# Mutating a minibinder against a phage dUTP diphosphatase

The target was a dUTP diphosphatase from an unclassified member of the Caudoviricetes.

Target sequence: MSNELEVKIKYFDKDVNGDPCYPLKKLSKGDWIDLHVVSAAVYRNGNEVNSASLEWCEGGVLDTLEYRFGELIVVKLGVAMKLPDGYEAHIAPRSSTFEKYGLLLTNSMGIIDNSYSGDDDEWLGKFYATRDGKITIGDRLLQFRLQKKMLNVTFTEVNKLEGPNRGGFGSTGR

Starting binder sequence: MKEQIKELKKLLQEIDELKIEINELPGNNDQLRIQVNKTVKELKKEVKEAKSPEELEEIRKELLEVIEEFRELIKELKQ

Predicted structure:
């Protein structure tokens, strides 16, 4: 018997044979799976100033998207998923994303709950550009993992917690 | 058609490189940037959607014209 978690996935980008351009695979070594940019648009003052998309599955065909400091970059990640009950997905930048691209993920971490499961609920990322730069369609800017959802929680109000204070910012050093 | 498409992809690569150079030059305003980017996007779509050798030949001529226009624009922006 397999103890693997089944995740239903839809790919938006397929080759001439109907195969996904960037199929996902969980490697045994890590908990995070890289995601490829399959299309992107750049905005300045709410207006689209640039866009690019995956035209051919060969990837790396020079479909390059330049951006400038202060612009917003919205990327599509080419997948939609029906996550199993009790799970959500967390999307984060790869460790190299800021150094290589100067891009900050605007919400720090994407959260995909299992209600985001429609045929057209493609996964997105939104970045702020801290300097001029460029991305190539097919680049891996983001990664994700599945996460078990929080247990049901009840908050019981009290006037005192009755434990010793730990202290806040700087209380344990610096 | 496969050989024609391969040639057109090489021309599109050159156009993309010229686009990047134009967009990195300091004289490029937002209106010009939008126009250049839309032109390249539309050319890539035309190559992908072409259905005949005759359409591919007309697109080839268009790509060569755009290459010339972008090279002239780069010269103008560098002045």
């Amino acid at each position: 018997m397999s103890n693997e978690l089944e995740v239903k996935i839809k790919y938006f980008d397929k080759d001439v044979n109907g195969d996904p351009c960037y199929p996902l695979k969980k490697l045994s070594k890590g908990d995070w799976i890289d995601l490829h940019v399959v299309s992107a648009a750049v905005y300045r003052n709410g207006n689209e100033v640039n866009s690019a998309s995956l035209e051919w599955c060969e990837g790396g065909v020079l479909d390059t998207l330049e951006y400038r400091f202060g612009e917003l970059i919205v990327v599509k990640l080419g997948v939609a998923m029906k996550l199993p009950d009790g799970y959500e997905a967390h999307i984060a930048p790869r460790s190299s994303t800021f150094e290589k691209y100067g891009l900050l993920l605007t919400n720090s971490m994407g959260i995909i709950d299992n209600s985001y499961s429609g045929d057209d609920d493609e996964w997105l990322g939104k970045f702020y550009a801290t300097r001029d730069g460029k991305i190539t369609i097919g680049d891996r800017l983001l990664q994700f993992r599945l996460q078990k959802k929080m247990l049901n929680v009840t908050f019981t109000e009290v006037n005192k917690l009755e434990g010793p204070n730990r202290g806040g910012f700087g209380s344990t050093g610096r | 058609m496969k050989e024609q498409i391969k040639e057109l992809k090489k021309l599109l690569q050159e156009i993309d490189e010229l686009k990047i150079e134009i967009n990195e030059l300091p004289g490029n305003n937002d209106q010009l940037r939008i126009q250049v980017n839309k032109t390249v996007k539309e050319l890539k779509k035309e190559v992908k959607e072409a259905k005949s050798p005759e359409e591919l030949e007309e697109i080839r001529k268009e790509l060569l014209e755009v290459i010339e226009e972008f090279r002239e624009l780069i010269k103008e922006l560098k002045q």

All structures and binding outcomes described here were computed, and none was measured in an experiment.

## Step 1: R33K/I34Y

R33K/I34Y was predicted to diminish binding sharply. In the starting binder, both residues lay in helix 2 and packed against the target's Val49. Arg33 also rested on the target's Arg68, formed a salt bridge with Glu71 and hydrogen-bonded to the backbone of Glu66.

The variant could not be placed on the target with confidence, so its contacts were unknown. Lysine keeps the charge but lacks arginine's flat guanidinium group, and tyrosine is much bulkier than isoleucine; either could have been responsible. The starting design remained the incumbent, the best design so far.

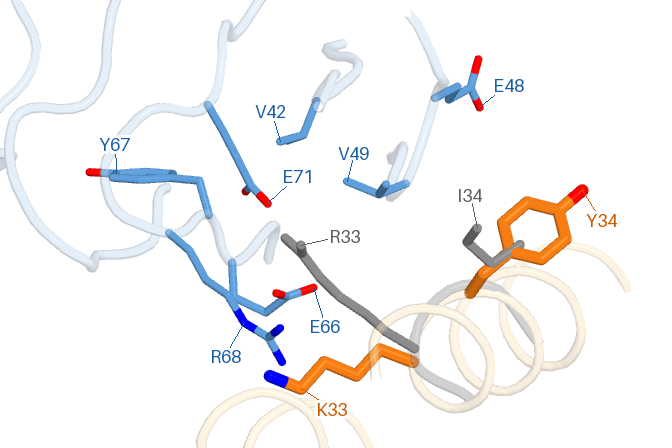
R33K/I34Y laid onto the earlier pose near target Val49, Glu66, Arg68 and Glu71, with old side chains gray, new ones orange and target residues blue. Only one of the repeated predictions is pictured each time, with dashes for its possible hydrogen bonds; the description keeps to bonds found in a majority of the models.

## Step 2: R33E/V47R

With R33E/V47R, predicted affinity fell. The binder's Arg33 had sat close to the like charges of target Arg44 and Arg68, and Glu33 formed salt bridges with both. Farther along helix 2, Arg47 kept valine's packing on target Trp56 and added a salt bridge to Glu58.

However, Arg33's packing and its bridge to Glu71 were gone, the pose shifted, and binder Lys19 and Ile20 lost hold of target Thr64. The new charge pairs apparently did not repay these losses, and both mutations were discarded.

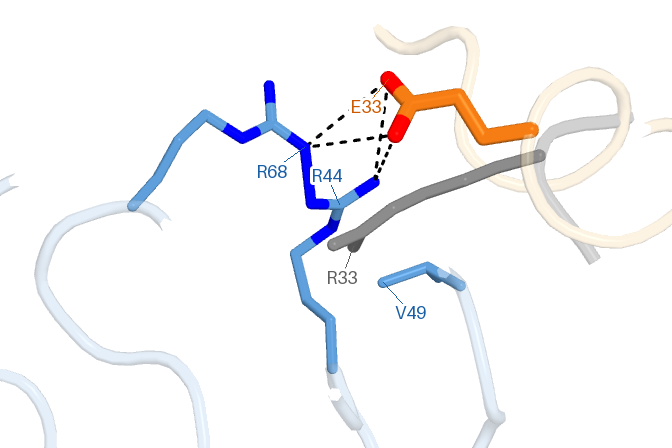
R33E beside target Arg44, Val49 and Arg68, with the old binder laid onto the new pose.

## Step 3: N23Q/R71K

N23Q/R71K was predicted to boost binding. In helix 1, Gln23 kept asparagine's packing on target Glu66 but not its hydrogen bonds. Elsewhere, binder Asn28 gained a backbone hydrogen bond to target Arg68, Ile34 packed on Asn47, and Lys19 exchanged the backbone of Thr64 for that of Ser51. Binder Arg33 and Asn37 lost hydrogen bonds to the target's backbone.

Position 71, in helix 3, made no lasting contact as either residue. The longer amide at 23 was therefore the likelier cause, although it was not tested alone. This variant became the incumbent.

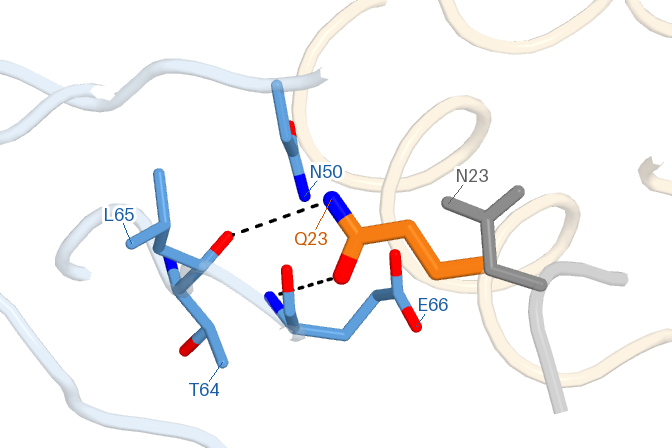
N23Q with target Asn50, Thr64, Leu65 and Glu66.

## Step 4: Q13T/R33V

The predicted effect of Q13T/R33V was strongly negative, and no reliable pose emerged. The binder's Gln13, in helix 1, had only grazed target Val61, whereas Arg33 had packed on Val49 and Arg68 and formed salt bridges with Glu66 and Glu71. Valine is too short and nonpolar for that role, making it the stronger suspect. The incumbent stood.

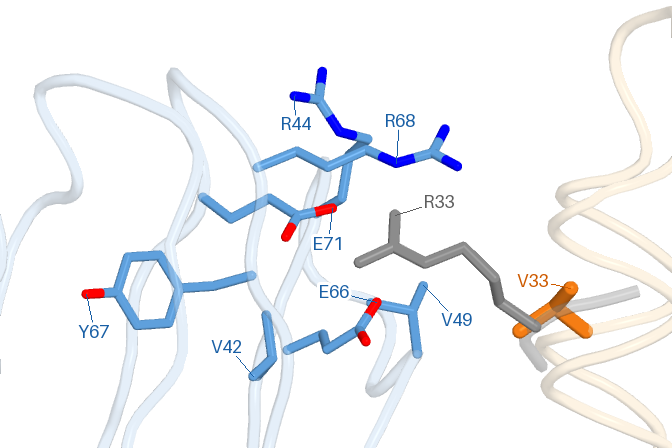
R33V among target Val49, Glu66, Arg68 and Glu71.

## Step 5: Q23R/I34L

Q23R/I34L scored far below the incumbent in predicted binding. Arg23 packed on target Glu66 just as glutamine had, without forming the salt bridge its charge might suggest. Binder Ile34 had packed on target Asn47 and Val49, but Leu34 only brushed Asn47 and Glu48. Moving the side chain's branch point may have spoiled that fit, though Arg23 could also have contributed. Neither mutation was kept.

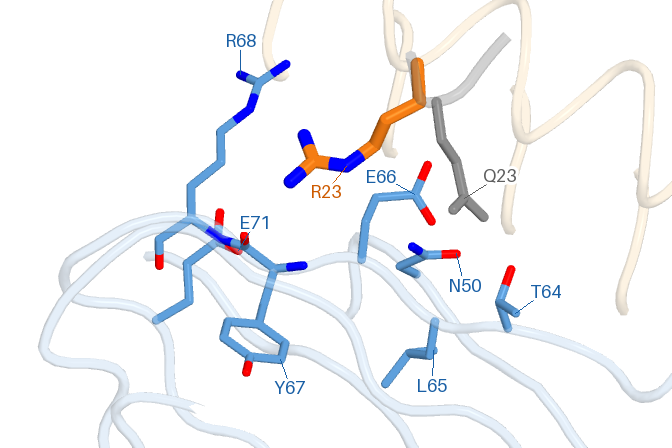
Q23R near target Asn50, Thr64, Glu66 and Arg68.

## Step 6: N37R/K48Y

Predicted affinity fell steeply with N37R/K48Y, and the complex had no dependable pose. The binder's Asn37, in the middle of helix 2, had hydrogen-bonded to target Glu48 and Ser51 while packing on Val49 and Asn50. A compact amide can both donate and accept hydrogen bonds along such a strand, and arginine was plausibly too long. Tyrosine at binder position 48 also removed the charge that had paired with target Glu55. The pair was dropped.

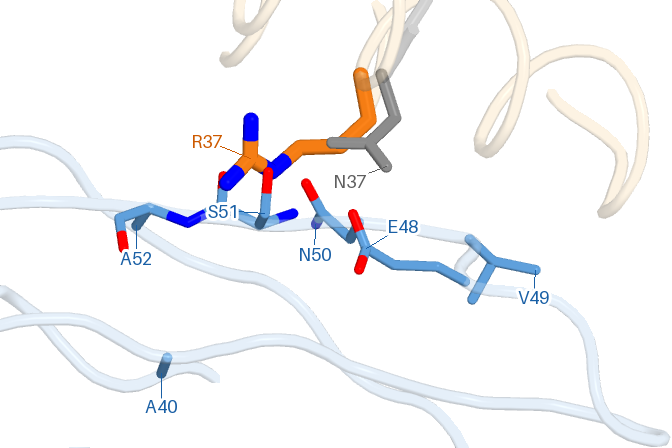
N37R laid onto the earlier pose beside target Glu48, Val49, Asn50 and Ser51.

## Step 7: I20M/R33T

I20M/R33T was predicted to diminish binding greatly. In helix 1, Met20 packed on target Glu66, where isoleucine had merely skimmed Thr64. Thr33 retained contact with target Val49 but lost arginine's packing on Arg68 and its salt bridges. The pose shifted, and binder Leu12 moved from target Trp56 to Glu55. This suggested that Arg33 helped set the binder's overall position. The incumbent was retained.

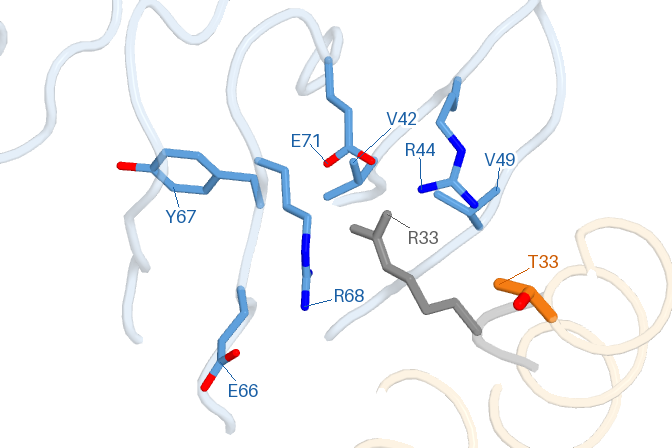
R33T with target Val49, Glu66, Arg68 and Glu71.

## Step 8: D16L/I20V

With D16L/I20V, predicted affinity rose substantially. The binder's Asp16 had placed a negative charge next to target Asp63, and Leu16 instead packed against that residue. One helical turn away, Val20 packed on target Thr64 and Glu66, improving on isoleucine's glancing contact.

More of helix 1 engaged as well: Lys9 packed on target Val61, and Gln13 and Lys19 hydrogen-bonded to the backbones of Leu62 and Thr64, respectively. Binder Lys41 lost its packing on Glu48. Relief of charge repulsion, together with a smaller side chain at 20, probably let the helix settle against the target. Both mutations entered the incumbent.

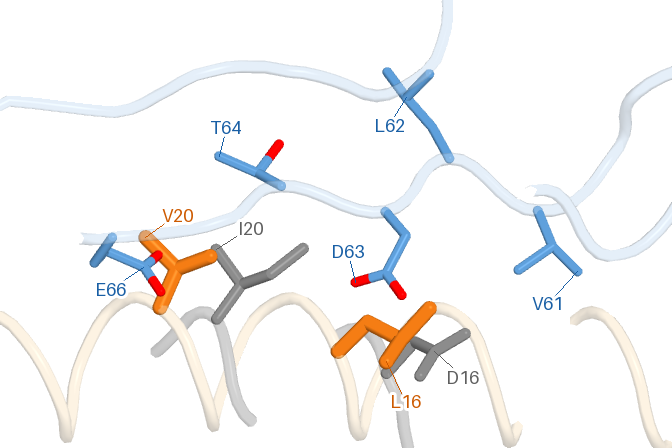
D16L/I20V facing target Leu62, Asp63, Thr64 and Glu66.

## Step 9: L12N/V20I

L12N/V20I left predicted binding essentially unchanged. Asn12 gave up leucine's packing on target Trp56 and barely reached Glu55, while Ile20 packed on Thr64 and Glu66 as valine had. Since isoleucine returned at no evident cost, D16L may have supplied most of the previous gain, although L12N clouded the comparison. The incumbent stayed.

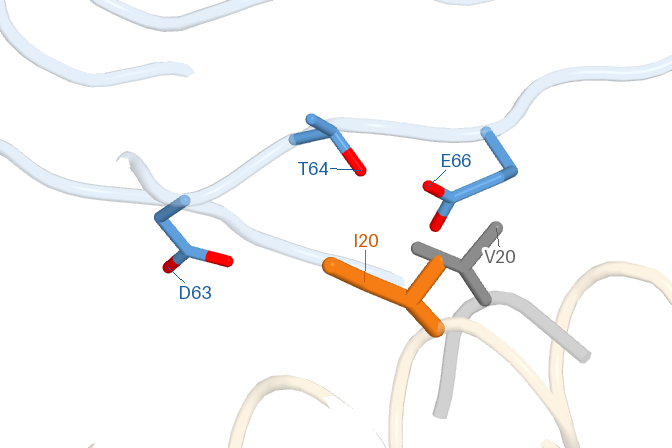
V20I beside target Asp63, Thr64 and Glu66.

## Step 10: V20F/D30Y

V20F/D30Y scored about level with the incumbent in predicted binding. Phe20 packed on target Thr64 and Lys134 rather than Thr64 and Glu66. Near the start of helix 2, Asp30 had lain close to the like charge of target Glu71; Tyr30 packed on Arg44 and Val49 and hydrogen-bonded to Asn47 and the Arg44 backbone.

Losses elsewhere, including the salt bridge from binder Glu24 to target Lys134, may have offset these gains. Both aromatic rings were accommodated, but neither was carried forward.

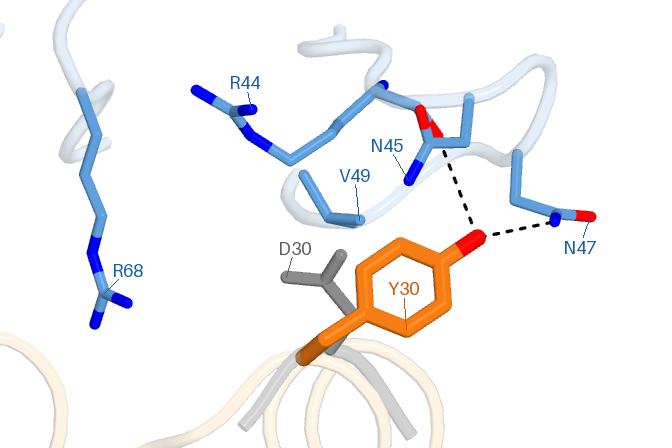
D30Y among target Arg44, Asn47, Val49 and Arg68.

## Step 11: Q13H/R33M

For Q13H/R33M, the predicted effect was severely negative, with no trustworthy pose. By now the binder's Gln13 packed on target Val61 and Leu62 and hydrogen-bonded to the Leu62 backbone, so histidine may have disturbed a useful contact. Methionine offered much of Arg33's length but could not form its salt bridge to target Glu71, hinting that a long side chain alone was insufficient. The variant was set aside.

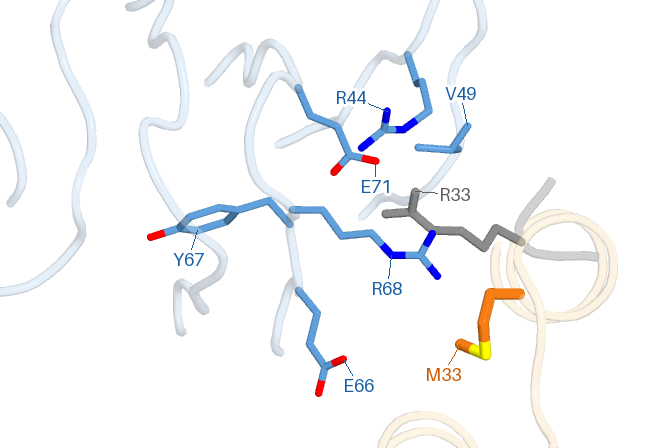
R33M near target Arg44, Val49, Arg68 and Glu71.

## Step 12: L12G/K44R

The predicted effect of L12G/K44R was neutral. Gly12 scarcely contacted target Trp56, and binder Lys9 lost its packing there too. In helix 2, Arg44 preserved lysine's hydrogen bond to target Ser53 and salt bridge to Asp63, lost the bridge to Glu55, and added packing on Trp56. Either Leu12 mattered little or the arginine compensated for it. The incumbent was unchanged.

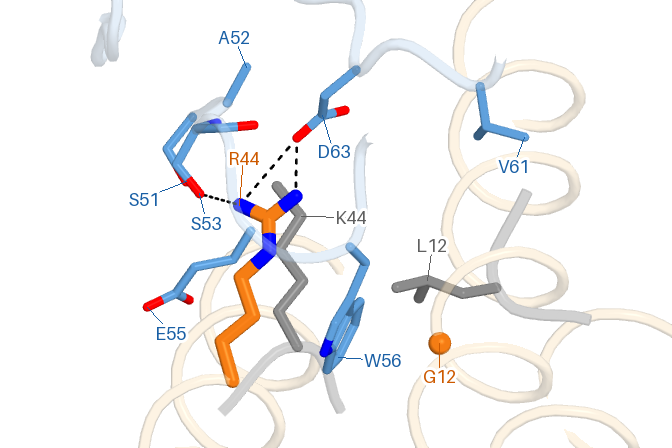
L12G/K44R around target Ser53, Glu55, Trp56 and Asp63.

## Step 13: V20A/N28D

Predicted affinity rose with V20A/N28D. Ala20 touched target Thr64 and Glu66 only lightly, and Asp28, in the loop after helix 1, lost asparagine's backbone hydrogen bond to target Arg68 and had no persistent contact. The mutated residues' own contacts thus did not explain the gain.

Their neighbors offered a clue. Binder Gly27 and Asn29 gained hydrogen bonds to Arg68 as Gln23 lost its own, and Glu24 traded its bridge to target Lys134 for packing on Glu66. The loop may have settled more favorably around Arg68, perhaps helped by the added negative charge. This variant became the incumbent.

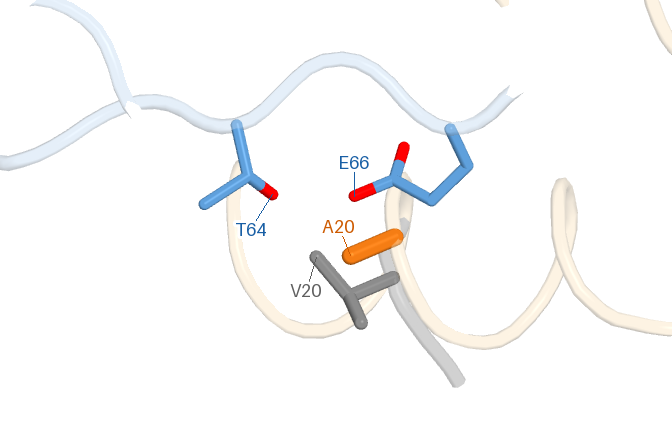
V20A opposite target Thr64 and Glu66.

## Step 14: R33L/K41R

R33L/K41R was predicted to diminish binding heavily. Leu33 only grazed target Val49 and Asn50, losing arginine's packing and its salt bridge to Glu71. In helix 2, Arg41 kept lysine's bridge to target Glu48 and added a hydrogen bond to Ser51, so Leu33 was the likelier culprit. Although binder Gln23 gained hydrogen bonds, Lys9, Leu12 and Gln13 lost contacts with target Val61 or Leu62. Both mutations were rejected.

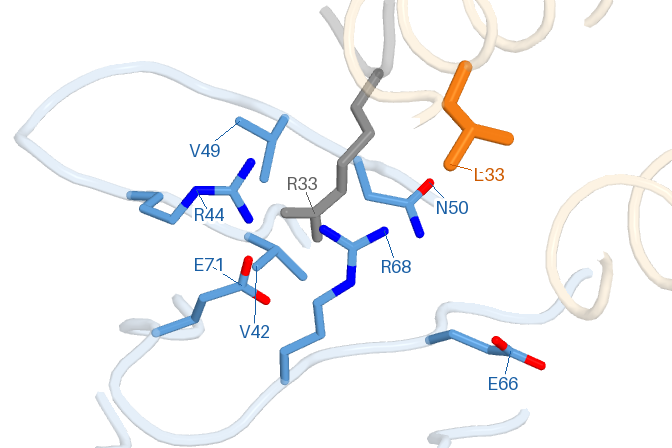
R33L with target Val49, Asn50, Arg68 and Glu71.

## Step 15: L16H/D30Q

L16H/D30Q made no appreciable difference to predicted affinity. His16 kept leucine's packing on target Asp63, extended it to Leu62, and hydrogen-bonded to Glu55 and the Leu62 backbone. Gln30 exchanged aspartate's salt bridge with target Arg44 for packing on Val49. The tolerance of histidine suggested that avoiding a negative charge at binder position 16 mattered more than being hydrophobic. The incumbent was kept.

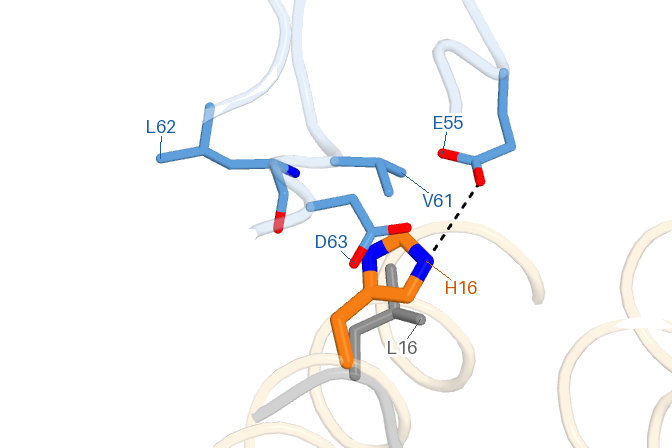
L16H beside target Glu55, Val61, Leu62 and Asp63.

## The final design

The best design came from step 13 and differed from the start by D16L/I20A/N23Q/N28D/R71K. It scored far above the starting binder in predicted binding, and its interface was modelled with confidence.

Final binder sequence: MKEQIKELKKLLQEILELKAEIQELPGDNDQLRIQVNKTVKELKKEVKEAKSPEELEEIRKELLEVIEEFKELIKELKQ

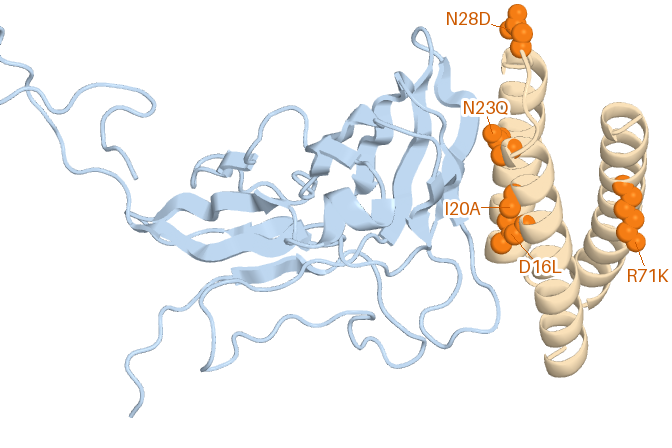
The final complex, with the target pale blue, the binder pale orange and side chains that differ from the start shown as orange spheres.

## What the predictions favor

Because mutations came in pairs, these preferences are inferences. In helix 2, the predictions favor Arg33, which packed on target Val49 and Arg68 and reached Glu71 despite the positive charges nearby. Every variant replacing it lost predicted affinity, whether with lysine, glutamate, valine, threonine, methionine or leucine. They also favor keeping the branched Ile34 against target Val49 and the compact, polar Asn37 against Glu48 through Ser51. Binder position 44 suited either lysine or arginine beside target Glu55 and Asp63.

In helix 1, the predictions favor an uncharged residue at 16, such as leucine or histidine, facing target Asp63. Glutamine suited both position 13, against the target's Leu62 backbone, and position 23, against Glu66. The following loop did best with Asp28 and with hydrogen bonds from neighboring residues to target Arg68. Binder positions 12, 20 and 30 appeared permissive, although the best design had a small alanine at 20.

The main things to avoid are an acidic side chain facing target Asp63, the loss of binder Arg33 and, less certainly, bulkier or differently branched residues at binder positions 34 and 37.